Side-chain swaps in a minibinder against a Nudix hydrolase domain-containing protein

The target was a Nudix hydrolase domain-containing protein from Pseudonocardiaceae.

Target sequence: MTMSPSTASPAHTADIVLFARGADRVLRVLLIQRAADSDAFPGHWALPGGYLDPGESAEDAARRELTEETGLASPPDLVQVGRYDTQGRDPRGPVVSTAYAAMLGETIPPQAGDDAHAAEWVPVLFAFTERDLAFDHDRILADALRTLRHVIEGT

Starting minibinder sequence: EEEEREELEKEIDIIPRMMNFLVFEIAYLRYLRRLIRDIRRRRRRREEEEEEEERLEEELIEKEAYYYKEYKKYFKEYKKLMAKKAKFYKAKKR

The two are predicted to dock like this:
Amino acid sequence: MTMSPSTASPAHTADIVLFARGADRVLRVLLIQRAADSDAFPGHWALPGGYLDPGESAEDAARRELTEETGLASPPDLVQVGRYDTQGRDPRGPVVSTAYAAMLGETIPPQAGDDAHAAEWVPVLFAFTERDLAFDHDRILADALRTLRHVIEGT
Amino acid sequence: EEEEREELEKEIDIIPRMMNFLVFEIAYLRYLRRLIRDIRRRRRRREEEEEEEERLEEELIEKEAYYYKEYKKYFKEYKKLMAKKAKFYKAKKR
């Protein structure tokens, strides 16, 4: 059997890990809660993100989805965290995600969009274990912490 | 009164730094667990190697659980201190 990931174009999503410290100086990550009627991970918490539009770069999609789902303006400097293509990571089919990360200066209150049930700044460790993250977003979050460690520690 | 404020503020500063340390440690432990899972998916390994990899993965899981438990304790304490700070500043604004 010949297996090749390049024989068909998988669907592509972009995700964004946005960190900030609140007034309490606790490091938090911005999460959205998926709609209760979602076809994958209904009601689970997730990183902001979604499918690319036709012709859209992954970075532009991450910025657009952040604003659509949370009302927050995208940071000017996103750092690419990685590309996530593990088979089965997305139950909807062969989906590859490109993830980005940034650090904001403060926890600007989000406004959940029509497609999200809620949006919230969550203490990072609770995001790992108490929010039951969708897809492989716990892996993406851990990778983002490593990628941005020096930025986060400098605040 | 001013000494009490300074003591409270010092306690409030320390706890988030300890929580940050635990967050980064947990992120590193999850990275190591992924490396071990990738190794374990290889098909050409000896039984002794597989047992050692399993034991190491179990150790990392236990350490992660310990750090998560410690983080929860610090977070609960921190919430109490922040509530105390809020009441202190309310009383003072009169």

Every structure and binding outcome described here was computed, and none was measured.

The first candidate carried the swap I26R, in the binder's first helix, where Ile26 had rested against target Leu125. Relative to the starting design, it probably bound far worse. The arginine variant could not be placed reliably on the target, so its contacts were unknown. A long, charged side chain was presumably a poor partner for the nonpolar leucine. The starting design remained the template, the best design so far and the basis for the next swap.

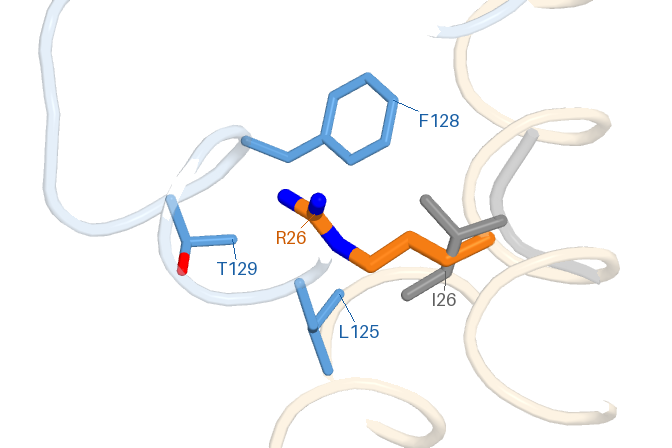
I26R near target Leu125, Phe128 and Thr129, with the old side chain in gray, the new one in orange and target residues in blue. The close-ups each come from a single predicted structure, whose polar contacts are dashed; only those that persist from model to model count as bonds in the text.

One turn along that helix, R30G replaced an arginine that lay against target Phe128 and formed a salt bridge with target Asp138. The variant's predicted grip was looser than before, and Arg30 stayed. Glycine made no lasting contact, and binder Tyr68 lost its hydrogen bond to target Thr129. Arginine probably suited this site by offering both a hydrocarbon stem and a charged tip; glycine may also have weakened the helix.

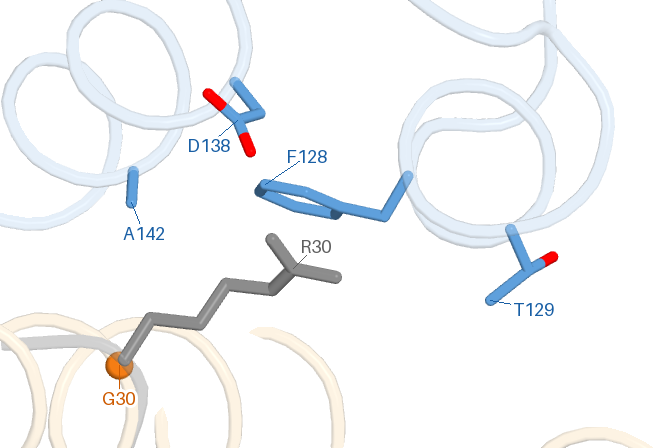
R30G with target Phe128, Thr129, Asp138 and Ala142.

The swap I12F changed a first-helix isoleucine that only grazed target Arg25. The computed verdict was that binding was essentially unaffected, so the template was kept. Phenylalanine merely brushed target Asp24, suggesting that this position lay too far toward the rim for extra bulk to matter.

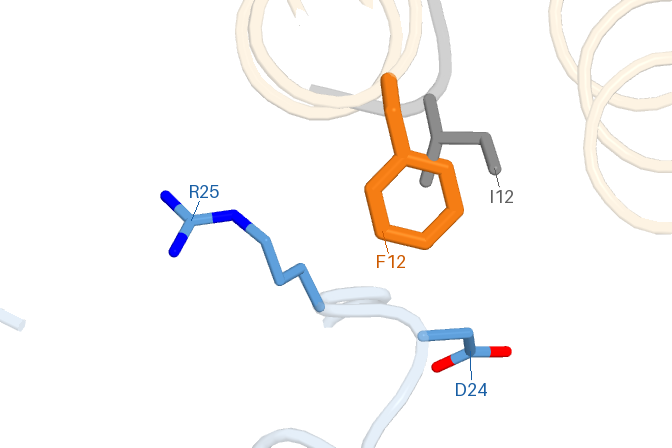
I12F with target Asp24 and Arg25.

In the second helix, F75L replaced a ring that sat against target Pro123 and Phe126. Benchmarked against the template, the candidate ranked lower for predicted binding and was set aside. Leucine reached target Phe126 but not Pro123, and binder Tyr71 also lost touch with that phenylalanine. The broad aromatic ring apparently filled this nonpolar patch better and may have supported its neighbor.

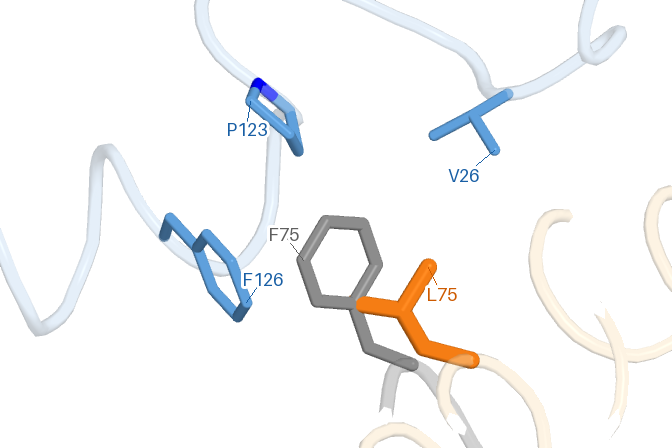
F75L with target Val26, Pro123 and Phe126.

Y68L altered a second-helix tyrosine that contacted target Leu125, Phe126, Thr129 and Glu130, hydrogen bonding to the threonine and glutamate. Placed in the template, it left modelled binding about where it was, and it was not adopted. Leucine retained only the packing against target Leu125 and Thr129, while binder Met19 lost contact with target Val26. The tyrosine's hydrogen bonds seemed to add little, perhaps because water could satisfy the same groups.

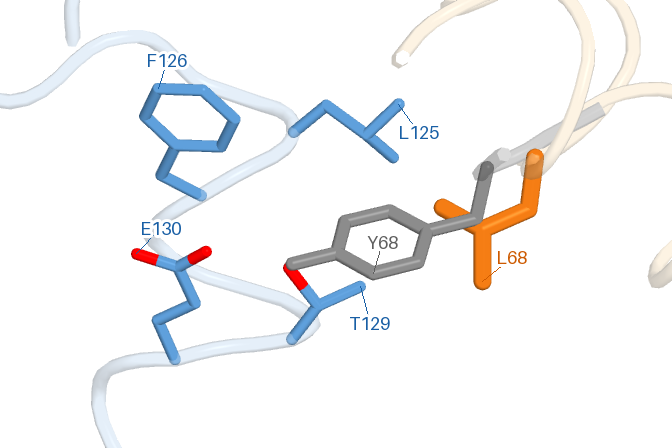
Y68L with target Leu125, Phe126, Thr129 and Glu130.

The next candidate carried R34Y in the first helix. Binder Arg34 had formed a salt bridge with target Asp143, but it also leaned on target Arg139 and lay close to the positive charges of both that residue and target Arg146. Compared with the template, R34Y probably bound far better, and it became the new template. Tyrosine lay against target Asp138 and Arg139 and hydrogen bonded to the aspartate, while binder Asp38 gained a salt bridge with target Arg139. Relief of charge repulsion, together with these new contacts, likely outweighed the lost salt bridge.

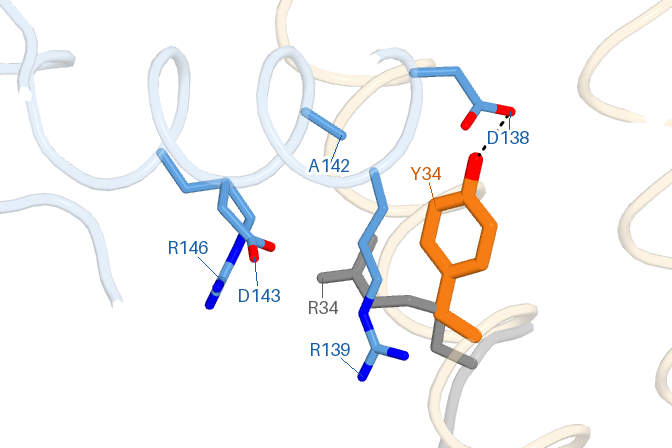
R34Y with target Asp138, Arg139, Ala142, Asp143 and Arg146.

Y71M exchanged a second-helix tyrosine that touched target Leu125 and Phe126. The variant's modelled hold was neither appreciably tighter nor looser, and Tyr71 was retained. Methionine touched only target Leu125. Elsewhere, binder Arg30 gained contact with target Ala142, and binder Ile26 lost contact with target Leu125. A flexible nonpolar side chain seemed an adequate substitute, or the small gains and losses cancelled.

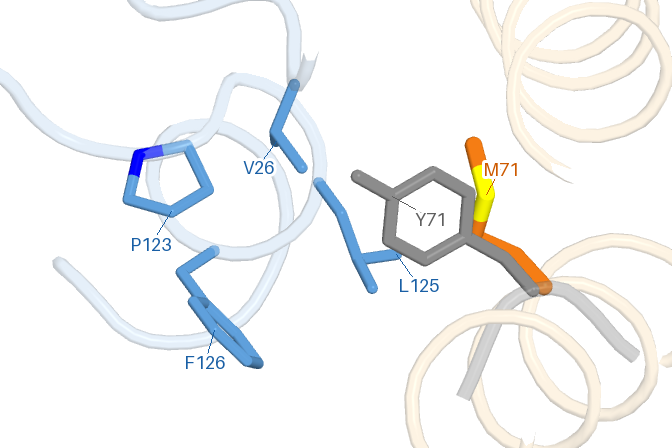
Y71M with target Val26, Pro123, Leu125 and Phe126.

Farther along the second helix, Y78F removed the hydroxyl from a tyrosine that lay against target Asp24 and Val26 and hydrogen bonded to the aspartate's backbone. The prediction came down to poorer binding, and the swap was dropped. Phenylalanine preserved the packing but could not make the hydrogen bond. Because the side chains differed only by the hydroxyl, that bond was the likely source of tyrosine's advantage.

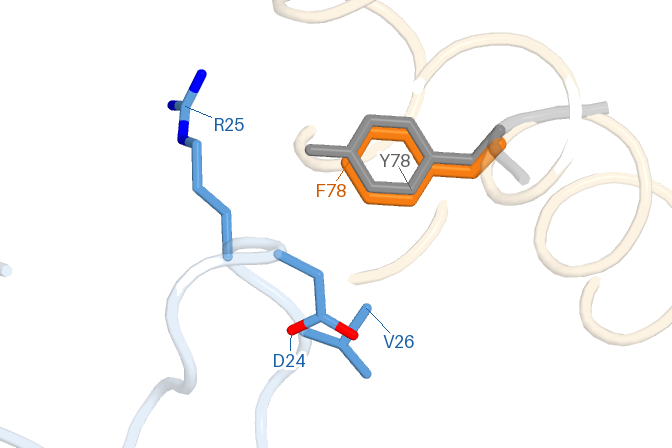
Y78F with target Asp24, Arg25 and Val26.

D38Y replaced the first-helix aspartate that now paired with target Arg139. Set against the template, the candidate ranked lower in computed binding and was not kept. Tyr38 found no stable partner, and the hydrogen bond from binder Tyr34 moved from target Asp138 to Arg139. Binder Phe75 picked up contact with target Pro123, but this apparently did not repay the loss of the charge pair.

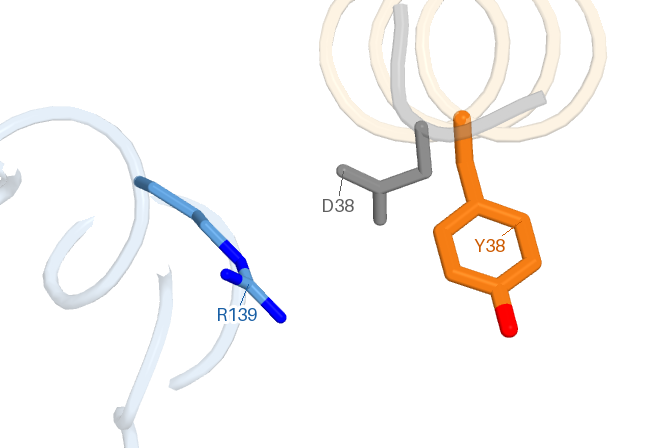
D38Y with target Arg139.

A27V enlarged a first-helix alanine that nestled against target Ala142 and Leu145. Introduced into the template, it shifted predicted binding unfavorably, so alanine stayed. Valine touched target Phe128, Leu145 and Arg146. Binder Val23 and Phe75 gained contact with target Leu125 and Pro123, respectively, but binder Phe24 parted from target Glu153. The branched side chain may have crowded a close-fitting site and nudged the helix out of position, despite the added contacts.

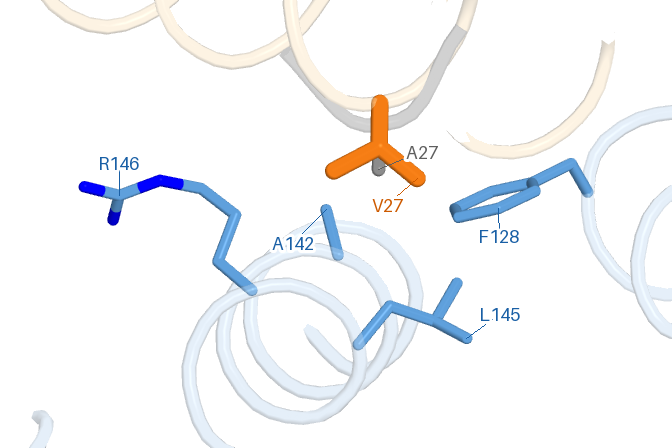
A27V with target Phe128, Ala142, Leu145 and Arg146.

M19R changed a first-helix methionine that rested on target Val26. Relative to the template, this candidate was expected to bind far worse, and it was discarded. No dependable bound arrangement emerged, leaving no contacts to inspect. One plausible cause was the cost of drawing a charged group out of water and placing it against a nonpolar valine.

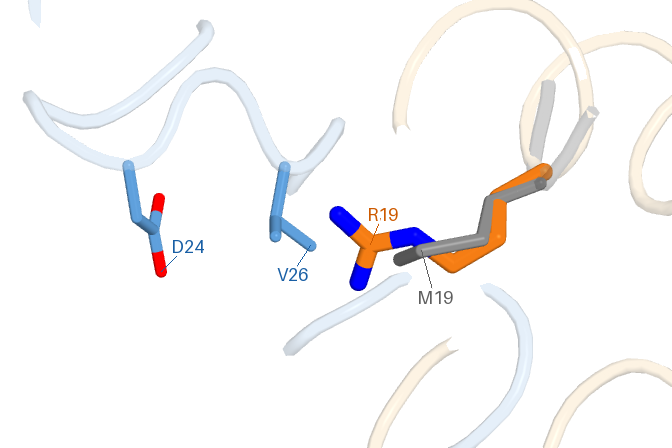
M19R with target Asp24 and Val26.

M19K put lysine in place of the same methionine beside target Val26. The variant's predicted grip was far looser than the template's, and Met19 was again retained. This complex was also too uncertain to interpret in detail. Lysine is unbranched and similar in size to methionine, so its charged end seemed a likelier problem than its shape.

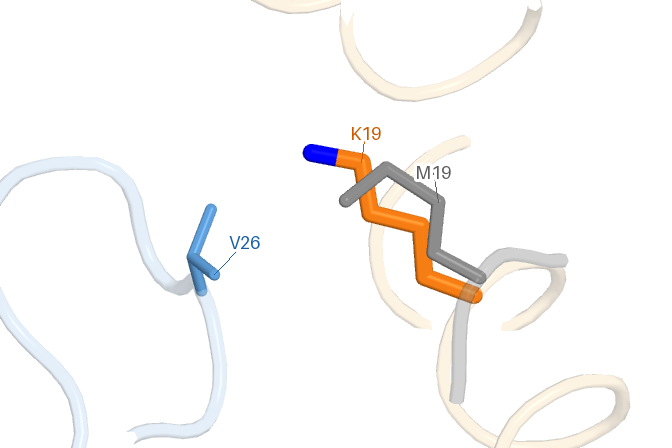
M19K with target Val26.

In the second helix, K72R replaced a lysine that only skimmed target Phe126 and Glu130. On balance, computed binding was about unchanged, and the swap was not carried forward. Arginine formed a hydrogen bond with target Thr129 and a salt bridge with target Glu130. These contacts did not account for the neutral result, although exposed polar pairs often gain little over their interactions with water.

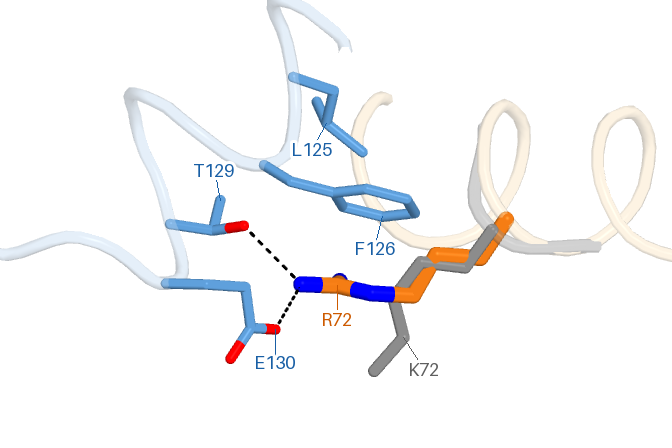
K72R with target Leu125, Phe126, Thr129 and Glu130.

M19Q substituted glutamine for the binder methionine that contacted target Val26. Judged against the template, it ranked far lower for predicted binding and was set aside. Glutamine scarcely reached the valine, though binder Val23 gained contact with target Leu125. Since glutamine is neutral, charge alone could not explain all the results at position 19. The shared cause was more likely the replacement of a hydrophobic side chain by a polar one.

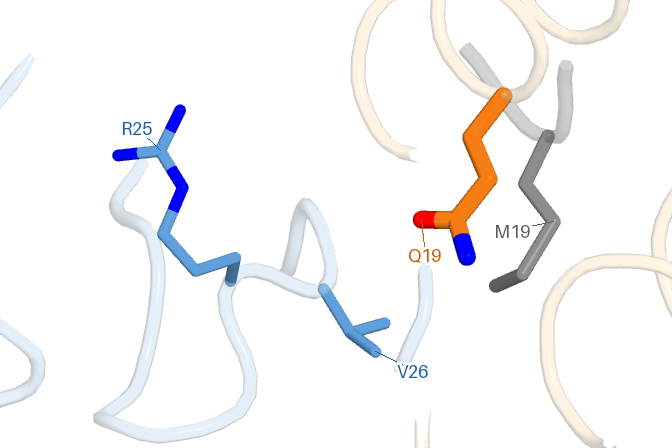
M19Q with target Arg25 and Val26.

Y34L replaced the first-helix tyrosine that lay against target Asp138 and Arg139 and hydrogen bonded to the former. In the template, this swap moved modelled binding in an unfavorable direction, so Tyr34 stayed. Leucine touched only target Arg139, although binder Val23 and Arg30 gained contact with target Leu125 and Ala142, respectively. Both leucine and tyrosine were uncharged, which suggested that tyrosine did more than relieve repulsion: its ring and hydroxyl probably contributed directly.

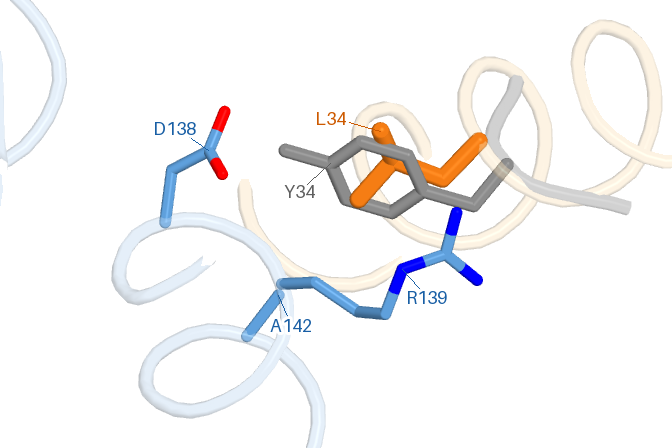
Y34L with target Asp138, Arg139 and Ala142.

Y68F removed the hydroxyl from a second-helix tyrosine that, in the current template, touched target Leu125 and Thr129. The candidate probably bound about as well as the template, which was left unchanged. Phenylalanine kept those contacts and also reached target Phe128. Together with the earlier leucine swap, this suggested that nonpolar bulk sufficed at position 68.

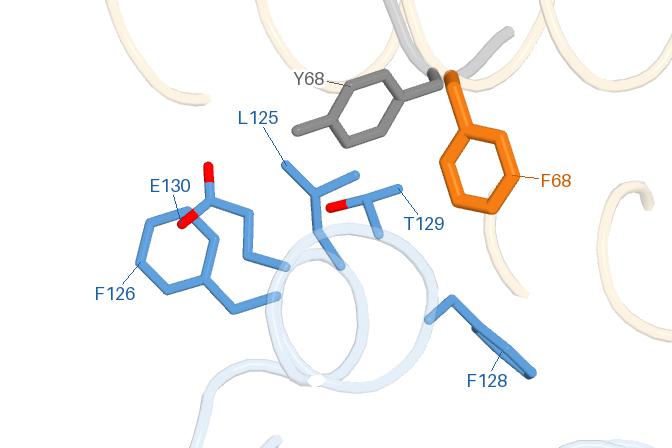
Y68F with target Leu125, Phe126, Phe128, Thr129 and Glu130.

D38W placed tryptophan where binder Asp38 formed its salt bridge with target Arg139. The variant's computed hold on the target was looser than before, and the aspartate was kept. Tryptophan made no persistent contact, and binder Tyr34 again switched its hydrogen bond from target Asp138 to Arg139. The similar behavior of both aromatic swaps implied that negative charge mattered more here than surface area.

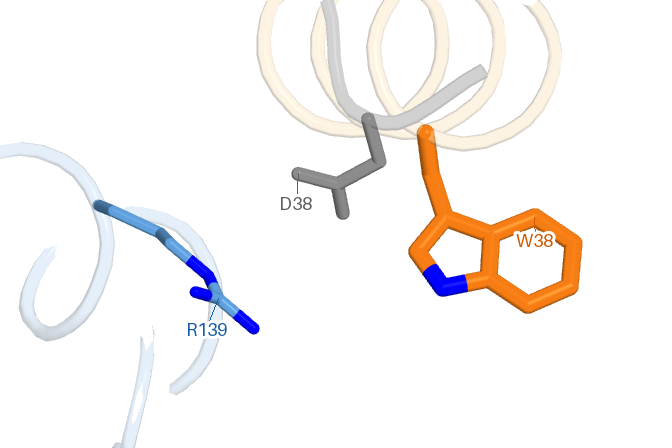
D38W with target Arg139.

I26V shortened the first-helix isoleucine that rested against target Leu125. The predicted result was improved binding, and the candidate became the template. Binder Val26 touched both Leu125 and Phe128 of the target. New contacts also joined binder Val23 to target Leu125, binder Arg30 to target Ala142, and binder Tyr71 to target Pro123. The smaller side chain may have let both helices settle more snugly while preserving the nonpolar character that arginine had lacked.

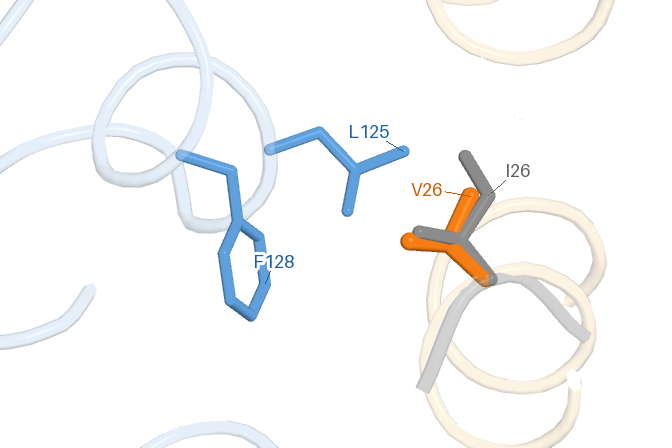
I26V with target Leu125 and Phe128.

The best design overall was therefore I26V/R34Y. It was predicted to bind far better than the starting design, and its interface was modelled with confidence.

Final sequence: EEEEREELEKEIDIIPRMMNFLVFEVAYLRYLRYLIRDIRRRRRRREEEEEEEERLEEELIEKEAYYYKEYKKYFKEYKKLMAKKAKFYKAKKR

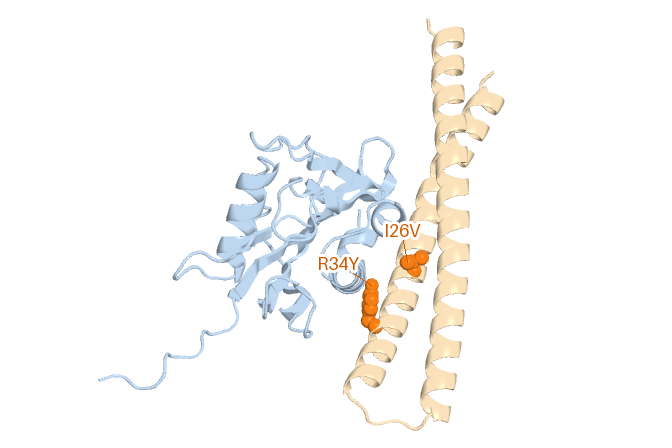
The whole final complex, with the target in pale blue, the binder in pale orange and the I26V/R34Y side chains as orange spheres.

The predictions favored a closely fitted hydrophobic face on the binder's first helix. Met19 covered target Val26, while binder Val23, Val26 and Ala27 met the patch formed by target Val124, Leu125, Phe128 and Leu145. Modest size suited this patch, with valine preferred to isoleucine at position 26 and alanine to valine at position 27. Binder Asn20, Phe24 and Tyr31 also contacted the target, but like Val23 they were never varied. On the second helix, phenylalanine was preferred to leucine at position 75, whereas positions 68 and 71 accepted the other nonpolar side chains tried.

Around that core, the predictions favored specific polar partners: binder Arg30 for target Asp138, an uncharged Tyr34 against target Asp138 and Arg139, binder Asp38 opposite target Arg139, and the hydroxyl of binder Tyr78 for the backbone of target Asp24. The swaps at binder positions 12 and 72 offered no clear gain. For predicted binding, the changes to avoid were polar or charged residues at 19, positive charge at 26 or 34, added bulk at 27, loss of the side chain at 30, aromatic rings in place of the acid at 38, and loss of the hydrogen-bonding tyrosines at 34 and 78.